Client: A phenylalanine on the target sits against both helices of my 63-residue minibinder. The target is tRNA-(Ms[2]io[6]A)-hydroxylase from Myxococcia.

Target sequence: MLRLLVDTDPDWIGIALTDLDQILVDHAHLEKKAASHAFGVLFKHPEQVTLQRPLARLACEELGHFELVLDHLERRGGKLERIKPAAYAGRLRAIERGEPHRLIDSLLMASVIEARSCERMKILSEHVPDQALAKMYRGLLASEARHHQLYVDLAISIFGESRAMSRLAEILEHEAKIIGKAPREPRIHG

Starting binder: MRRLARYLSREDREELYRLFDRAERQLERMAEKNRGNPELRAHLEQARRQLERGFNELMDDDR

This is the structural model for those sequences.
Amino acid sequence: MLRLLVDTDPDWIGIALTDLDQILVDHAHLEKKAASHAFGVLFKHPEQVTLQRPLARLACEELGHFELVLDHLERRGGKLERIKPAAYAGRLRAIERGEPHRLIDSLLMASVIEARSCERMKILSEHVPDQALAKMYRGLLASEARHHQLYVDLAISIFGESRAMSRLAEILEHEAKIIGKAPREPRIHG
Amino acid sequence: MRRLARYLSREDREELYRLFDRAERQLERMAEKNRGNPELRAHLEQARRQLERGFNELMDDDR
């Protein structure tokens, strides 16, 4: 269960297919950022012992995904290059609060990003003509869904189910509004 | 600000060292594998240094 309130616009896949190498560059950056975010959360919260091992394991998995995407990009003759951050993550985090709410929001923003990634990777797995990429995207779905649920579970364990789920609902309502306004680019969260 | 090492069992600390060592080695392998891409290699080496610094601070080596 990914808990997203709206499905990806049907037009998105057509845009994504115009430049699969750009999709792979964007995807690689997202996996690296996911690992960096997990490390950042655990470094900032040494008092939260329950976060440490799960987020360290998640970060290691995300680095594995980063390498896998880079290998496919190289196979296709592409190279990782700098790109501007996609608007989605910044717009999602626009409602992120300061202390004492920073940790719950860091966990739940990550959970929502993982859910949208999973939903978009499923669409890619069903439509990309490159069979190796389709297999890669299909293989990532279970881990993206587990990462979504792990972040939700960590928020519940620290803050209680009522508070965590209430905030998650607010973030999901916000996400539903911003996903439809993304620039039309061949990006995972475009 | 409390440091994590005060709150970990020996087993938890050993597992965290193994996980961070795994992440660091993976970044090193990726940097070596991508020697022909200087920009990517520099990025990976920066990520490794940031990881090492953050982990050392987290584990409270008193330095």

Consultant: That is target Phe43, which forms a hydrophobic patch with Phe39 and Leu42. All structures and binding effects here are computed, and only experiments could confirm them. Each binder variant is compared with the reference, the best design so far.

Client: Does Glu15Phe/Lys33Glu render the binder less effective?

Consultant: Yes, it is predicted to be far less effective. In the reference's first helix, Glu15 forms salt bridges with target Arg53 and Arg57, and Lys33 with target Glu67 and Asp71. The variant has no reliable bound position. A glutamate facing two acids plausibly causes repulsion, though either mutation could contribute.

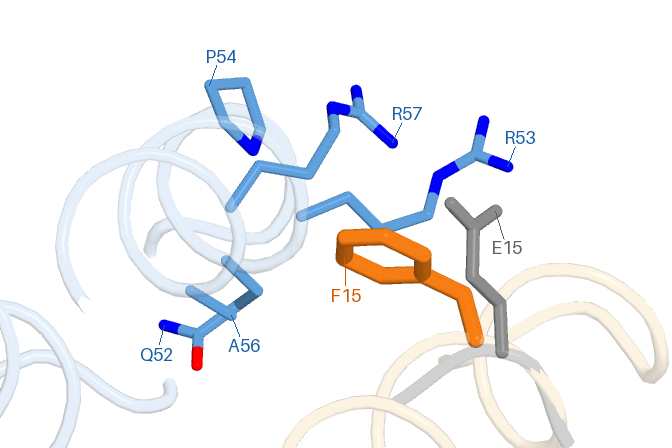
Glu15Phe overlaid on the reference pose near target Arg53 and Arg57, with the old side chain gray, the new one orange and target residues blue. Here and below, any dashes link polar atoms that lie close in one sampled model; the text goes by what most predictions agree on, which may be fewer bonds.

Client: Does the Arg3Glu/Leu40Val variant bind more tightly than the reference?

Consultant: No, predicted binding is weaker. Binder Arg3, in the opening loop, grazes target Pro46, while glutamate makes no lasting contact. In the second helix, Val40 still meets target Leu80, as leucine does. The shorter side chain may fit less snugly, but the contacts leave the cause unclear.

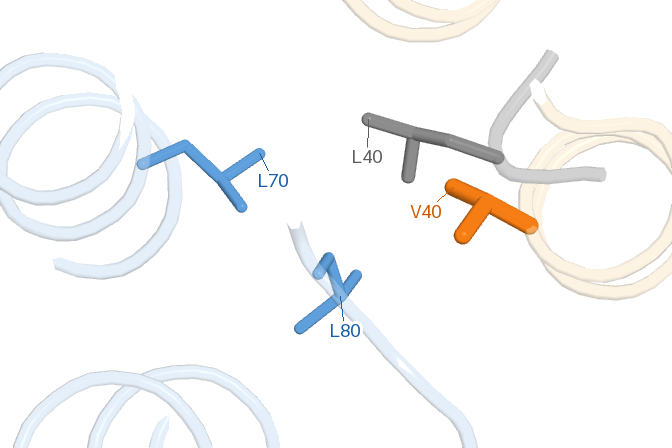
Leu40Val beside target Leu70 and Leu80.

Client: Does Phe20Tyr/Ala23Trp make the binder stickier?

Consultant: No, far less sticky in the prediction. Binder Phe20 lies against target Phe39, Leu42 and Phe43, and binder Ala23 against that same Phe39. No dependable complex emerges with the mutations. An added hydroxyl and a bulky indole may be hard to accommodate on this nonpolar patch.

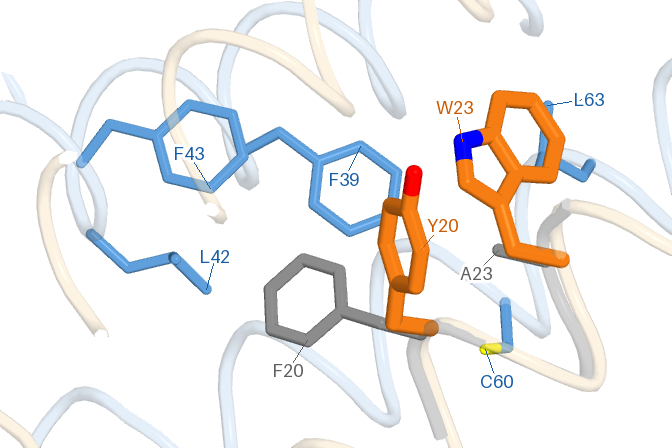
Phe20Tyr/Ala23Trp overlaid on the reference pose near target Phe39, Leu42 and Phe43.

Client: What does Leu27Ala/Leu51Trp do to the strength of the complex?

Consultant: It is predicted to weaken it greatly. Binder Leu27 rests on target Leu63, and binder Leu51 on target Phe39 and Phe43. The variant cannot be placed confidently. Alanine may leave a gap, while tryptophan may crowd the aromatic pair.

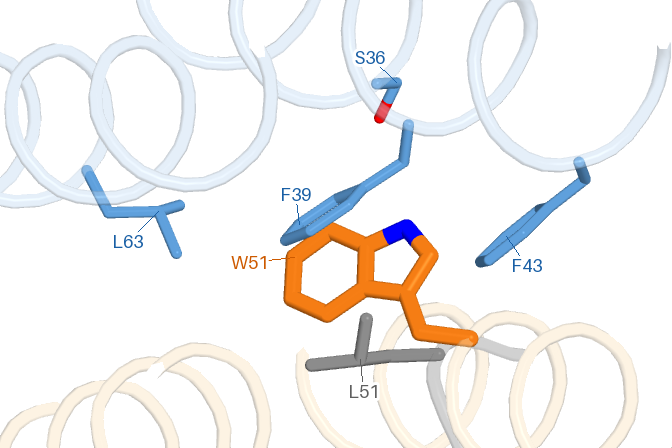
Leu51Trp near target Ser36, Phe39, Phe43 and Leu63.

Client: So if I introduce Leu44Phe/Phe55Ile, does binding go down?

Consultant: Yes, predicted binding drops sharply. Binder position 44 keeps touching target Phe66, and Ile55 settles against target Phe43, which the old ring only skims. Elsewhere, binder Met1 leaves target Pro46, and binder Gln26 loses its hydrogen bond to target Glu67. Extra bulk at 44 might shift the helices, but neither mutation is tested alone.

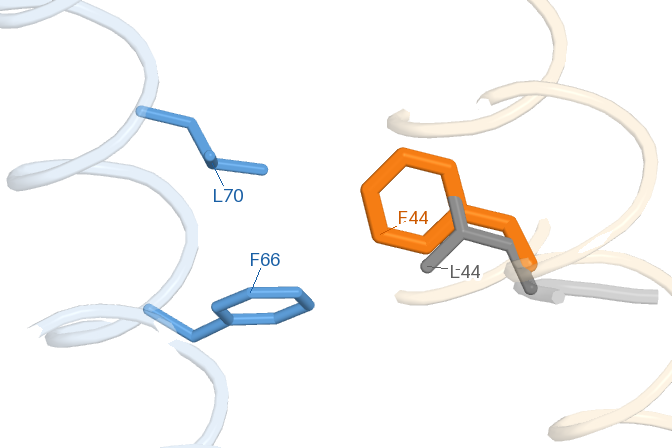
Leu44Phe beside target Phe66 and Leu70.

Client: Does Glu15Asp/Leu40Met make the binder less effective?

Consultant: Yes, far less effective, as modelled. The reference has Glu15 paired with target Arg53 and Arg57, and Leu40 against target Leu80. Aspartate keeps the charge and methionine stays hydrophobic, yet the variant has no trustworthy pose, so there are no new contacts to explain the loss.

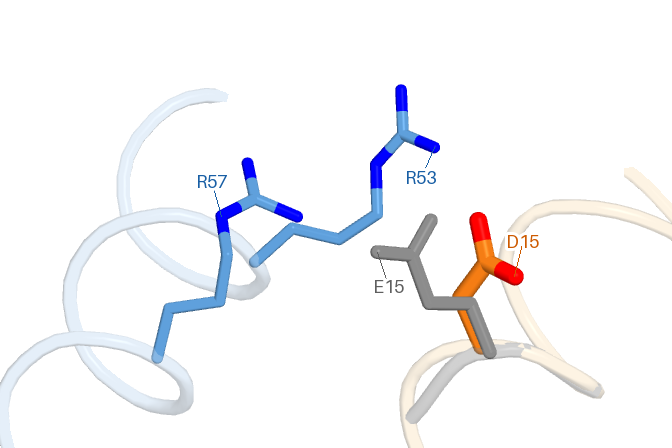
Glu15Asp overlaid on the reference pose near target Arg53 and Arg57.

Client: Does the Leu8Phe/Gly54Leu variant bind more tightly?

Consultant: No, computed binding is much weaker. Binder Leu8 only brushes target Val49, as binder Gly54 does target Phe43. With both enlarged, the binder's placement becomes uncertain, perhaps because a light contact need not mean spare room. The starting design remains the reference.

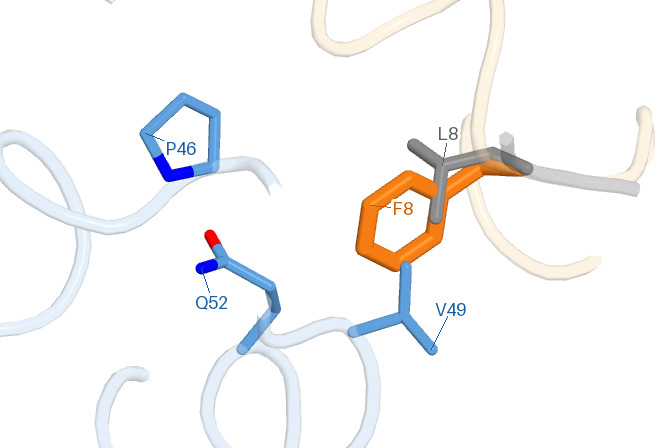
Leu8Phe near target Pro46, Val49 and Gln52.

Client: Does Glu15Ser/Ala47Leu make it stickier?

Consultant: Yes, it is predicted to be stickier, and both mutations carry forward into the reference. Binder Ser15 gives up two salt bridges but touches and hydrogen-bonds to target Arg53. In the second helix, Leu47 reaches target Lys32 and Ser36, where alanine has no stable contact. That added packing may help, since much of a lysine is hydrocarbon, though the credit cannot be divided.

Other contacts shift too. Binder Leu8 engages target Val49 and binder Gln26 bonds to the backbone of target Leu63, while binder Ala23 and Leu44 leave target Phe39 and Phe66, respectively.

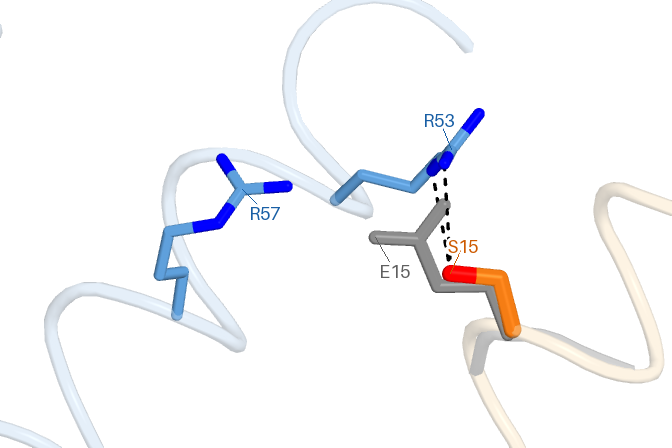
Glu15Ser beside target Arg53 and Arg57.

Client: What does Asn34Phe/Phe55Ile do to the strength of the complex?

Consultant: It strengthens the modelled complex, and this variant becomes the reference. Binder Asn34, late in the first helix, has no consistent partner, whereas phenylalanine lies against target Glu67 and Leu70, plausibly covering nonpolar surface. Binder Ile55 again meets target Phe43, and binder Tyr7 and Glu39 gain contacts with target Glu47 and Leu80, respectively. Phe55Ile also appears in the much weaker Leu44Phe variant, so the accompanying mutations evidently matter.

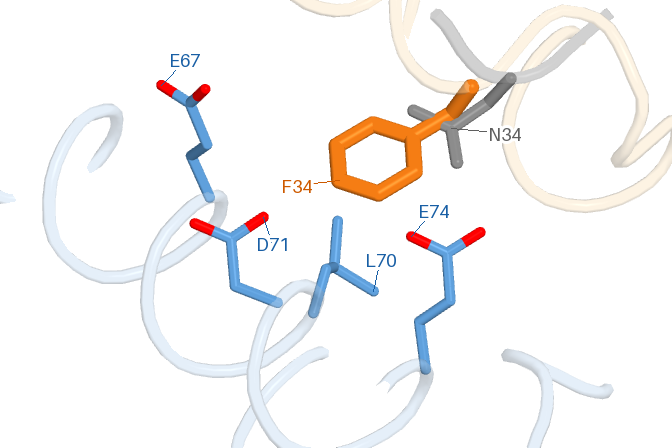
Asn34Phe near target Glu67, Leu70, Asp71 and Glu74.

Client: Does Tyr7Phe/Ser15Val render it less effective?

Consultant: No, it is predicted to be about equally effective, so the reference stays. The ring at binder position 7 keeps target Glu47 and trades Val49 for Pro46. Binder Val15 leans on target Arg53, which serine hardly reaches in the current reference, while binder Ile55 loses target Phe43. These changes may offset each other.

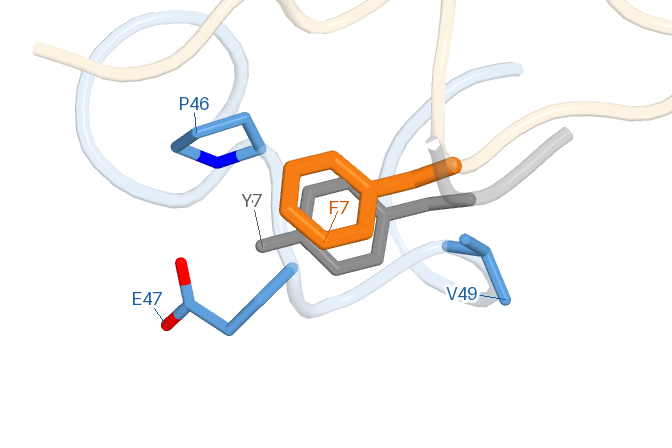
Tyr7Phe beside target Pro46, Glu47 and Val49.

Client: Does the Ser15Val/Gly54Phe variant bind more tightly than the reference?

Consultant: No, binding is expected to be weaker. Binder Val15 again meets target Arg53, and Phe54 covers target Leu42 and Phe43, where glycine offers very little. However, binder Phe20 loses target Phe43, and the opening loop's contacts shift. Since Ser15Val is tolerated in the previous variant, the likelier cause is the new ring displacing existing packing.

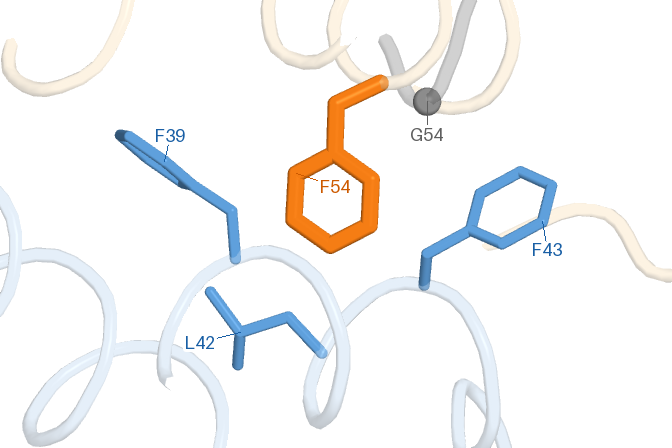
Gly54Phe near target Phe39, Leu42 and Phe43.

Client: Does Ser15Val/His43Asp make the binder stickier?

Consultant: No, about equally sticky by prediction. Binder His43 touches target His29 and Lys32; aspartate drops the former and forms a salt bridge with the latter. Binder Val15 contacts target Arg53, while binder Glu39 loses target Leu80 and Glu81. The new charge pair may only make up for lost packing.

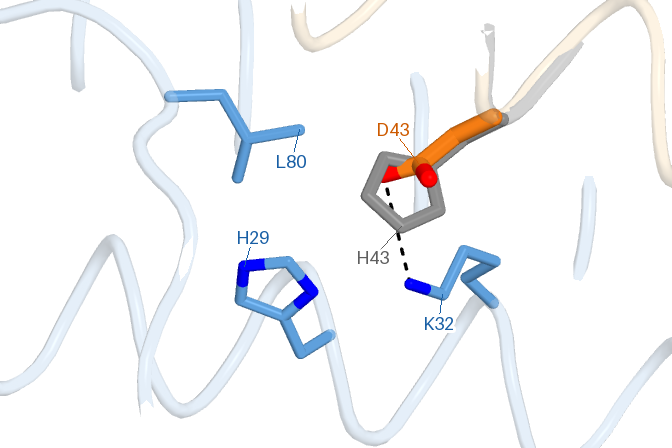
His43Asp near target His29, Lys32 and Leu80.

Client: What does Glu39Val/Glu57Ala do to the strength of the complex?

Consultant: Nothing notable is predicted. Either side chain at binder position 39 rests on the target loop of Leu80, Glu81 and Arg82, and neither at 57 holds a target contact. Both negative charges appear dispensable.

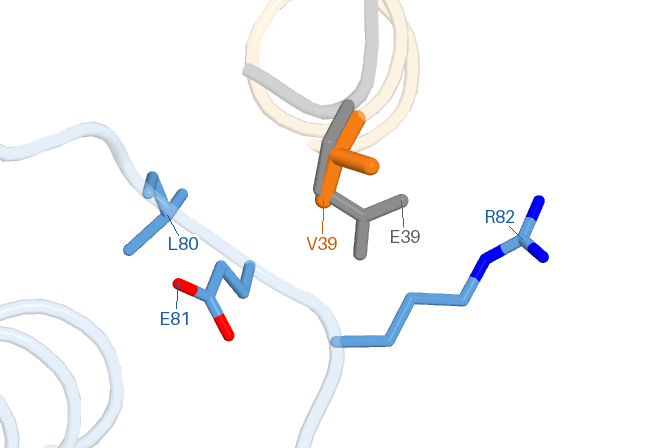
Glu39Val beside target Leu80, Glu81 and Arg82.

Client: So if I introduce Tyr7Phe/Asp12Glu, does binding go down?

Consultant: No, predicted binding holds steady. Binder Phe7 keeps target Val49 but loses Glu47. Binder Glu12 preserves the salt bridge to target Arg53 and adds packing against it, suggesting that either acid can reach.

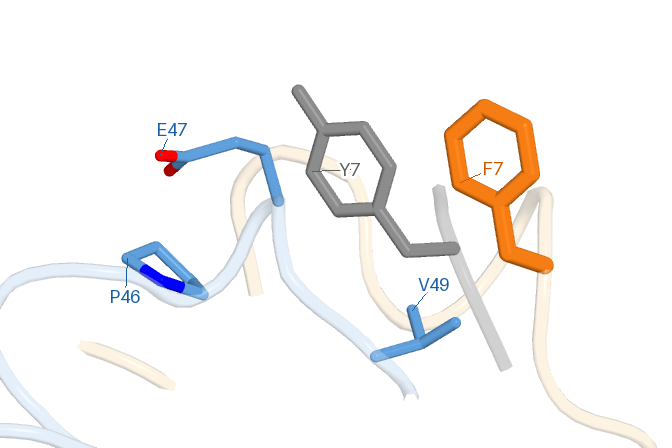
Tyr7Phe near target Pro46, Glu47 and Val49.

Client: Does Leu4Phe/Gln26Met leave the binder less effective?

Consultant: No, about equally effective in the model. Binder Phe4 keeps target Gln52 and adds Pro46. Binder Met26 gives up the hydrogen bond to target Glu67, but retains Leu63 and gains Cys60. Binder Met30 also reaches target Leu63, so nonpolar contact may compensate for the missing bond.

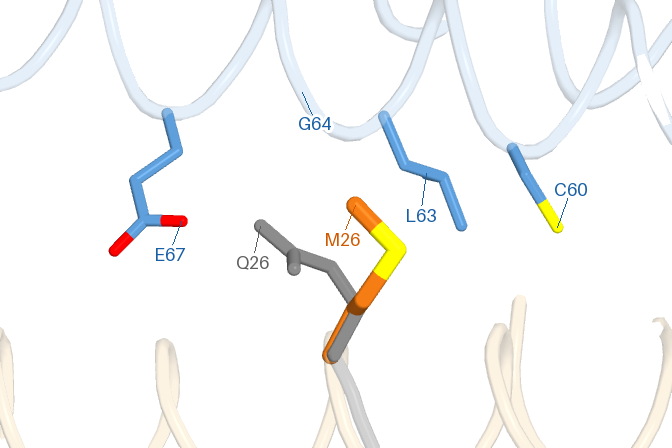
Gln26Met near target Cys60, Leu63, Gly64 and Glu67.

Client: Does the Leu4Phe/Tyr7Phe variant bind more tightly?

Consultant: No, computed binding is essentially unchanged. Binder Phe4 again adds target Pro46 to Gln52, while binder Phe7 loses target Glu47 and scarcely reaches Val49. This loop seems able to exchange contacts at little cost.

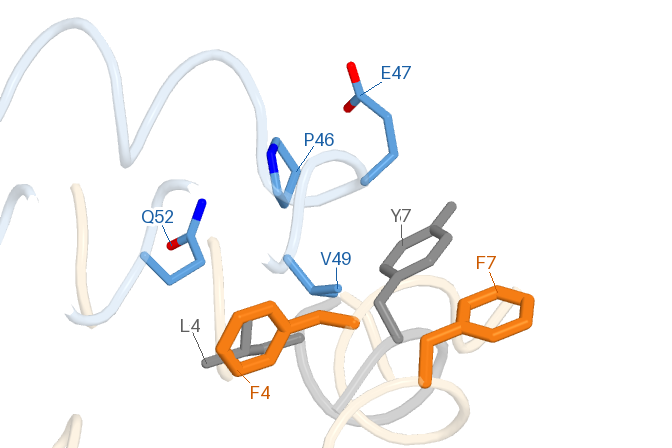
Leu4Phe/Tyr7Phe beside target Pro46, Glu47, Val49 and Gln52.

Client: Which design comes out best overall?

Consultant: The one carrying Glu15Ser/Asn34Phe/Ala47Leu/Phe55Ile. It is predicted to bind far better than the start, with a confidently modelled interface.

Final binder: MRRLARYLSREDRESLYRLFDRAERQLERMAEKFRGNPELRAHLEQLRRQLERGINELMDDDR

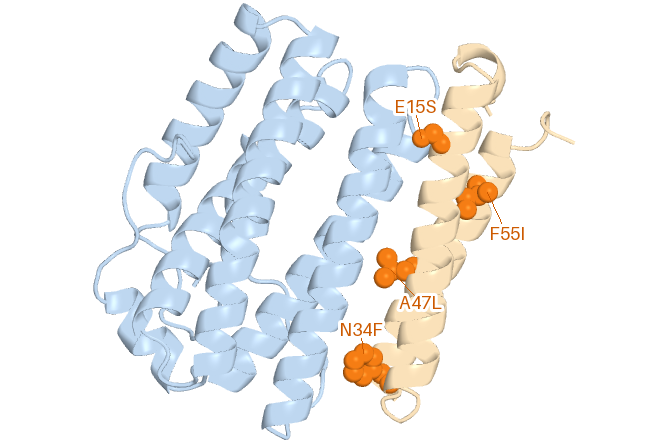
The final complex, with the target pale blue, the binder pale orange and side chains that differ from the start as orange spheres.

Client: What does this target want from a binder?

Consultant: The predictions favor a closely fitted hydrophobic center, with binder Phe20, Leu51, Ile55 and Leu58 around target Phe43. Along the first helix, Leu16, Leu19, Leu27 and Met30 follow the target helix from Gln52 to Glu67. They also favor hydrophobic side chains at two previously unengaged positions: binder Leu47 against target Lys32 and Ser36, and binder Phe34 against target Glu67 and Leu70, though each arrives with a partner mutation.

Around that center, the favored design keeps an acid at binder position 12 for target Arg53, Lys33 for target Glu67 and Asp71, and Leu40 for target Phe66, Leu70 and Leu80. Binder Gln46 and Gln50 hydrogen-bond to target Lys32 and Ser36, respectively. Binder positions 4, 7, 26, 39 and 43 appear to tolerate the substitutions tried, and 15 needs no charge.

With the caution that every mutation comes in a pair, the predictions argue against an acid at binder position 33, smaller side chains at 27 or 40, and extra bulk at 20, 23, 44, 51 or 54, beside the target's phenylalanines.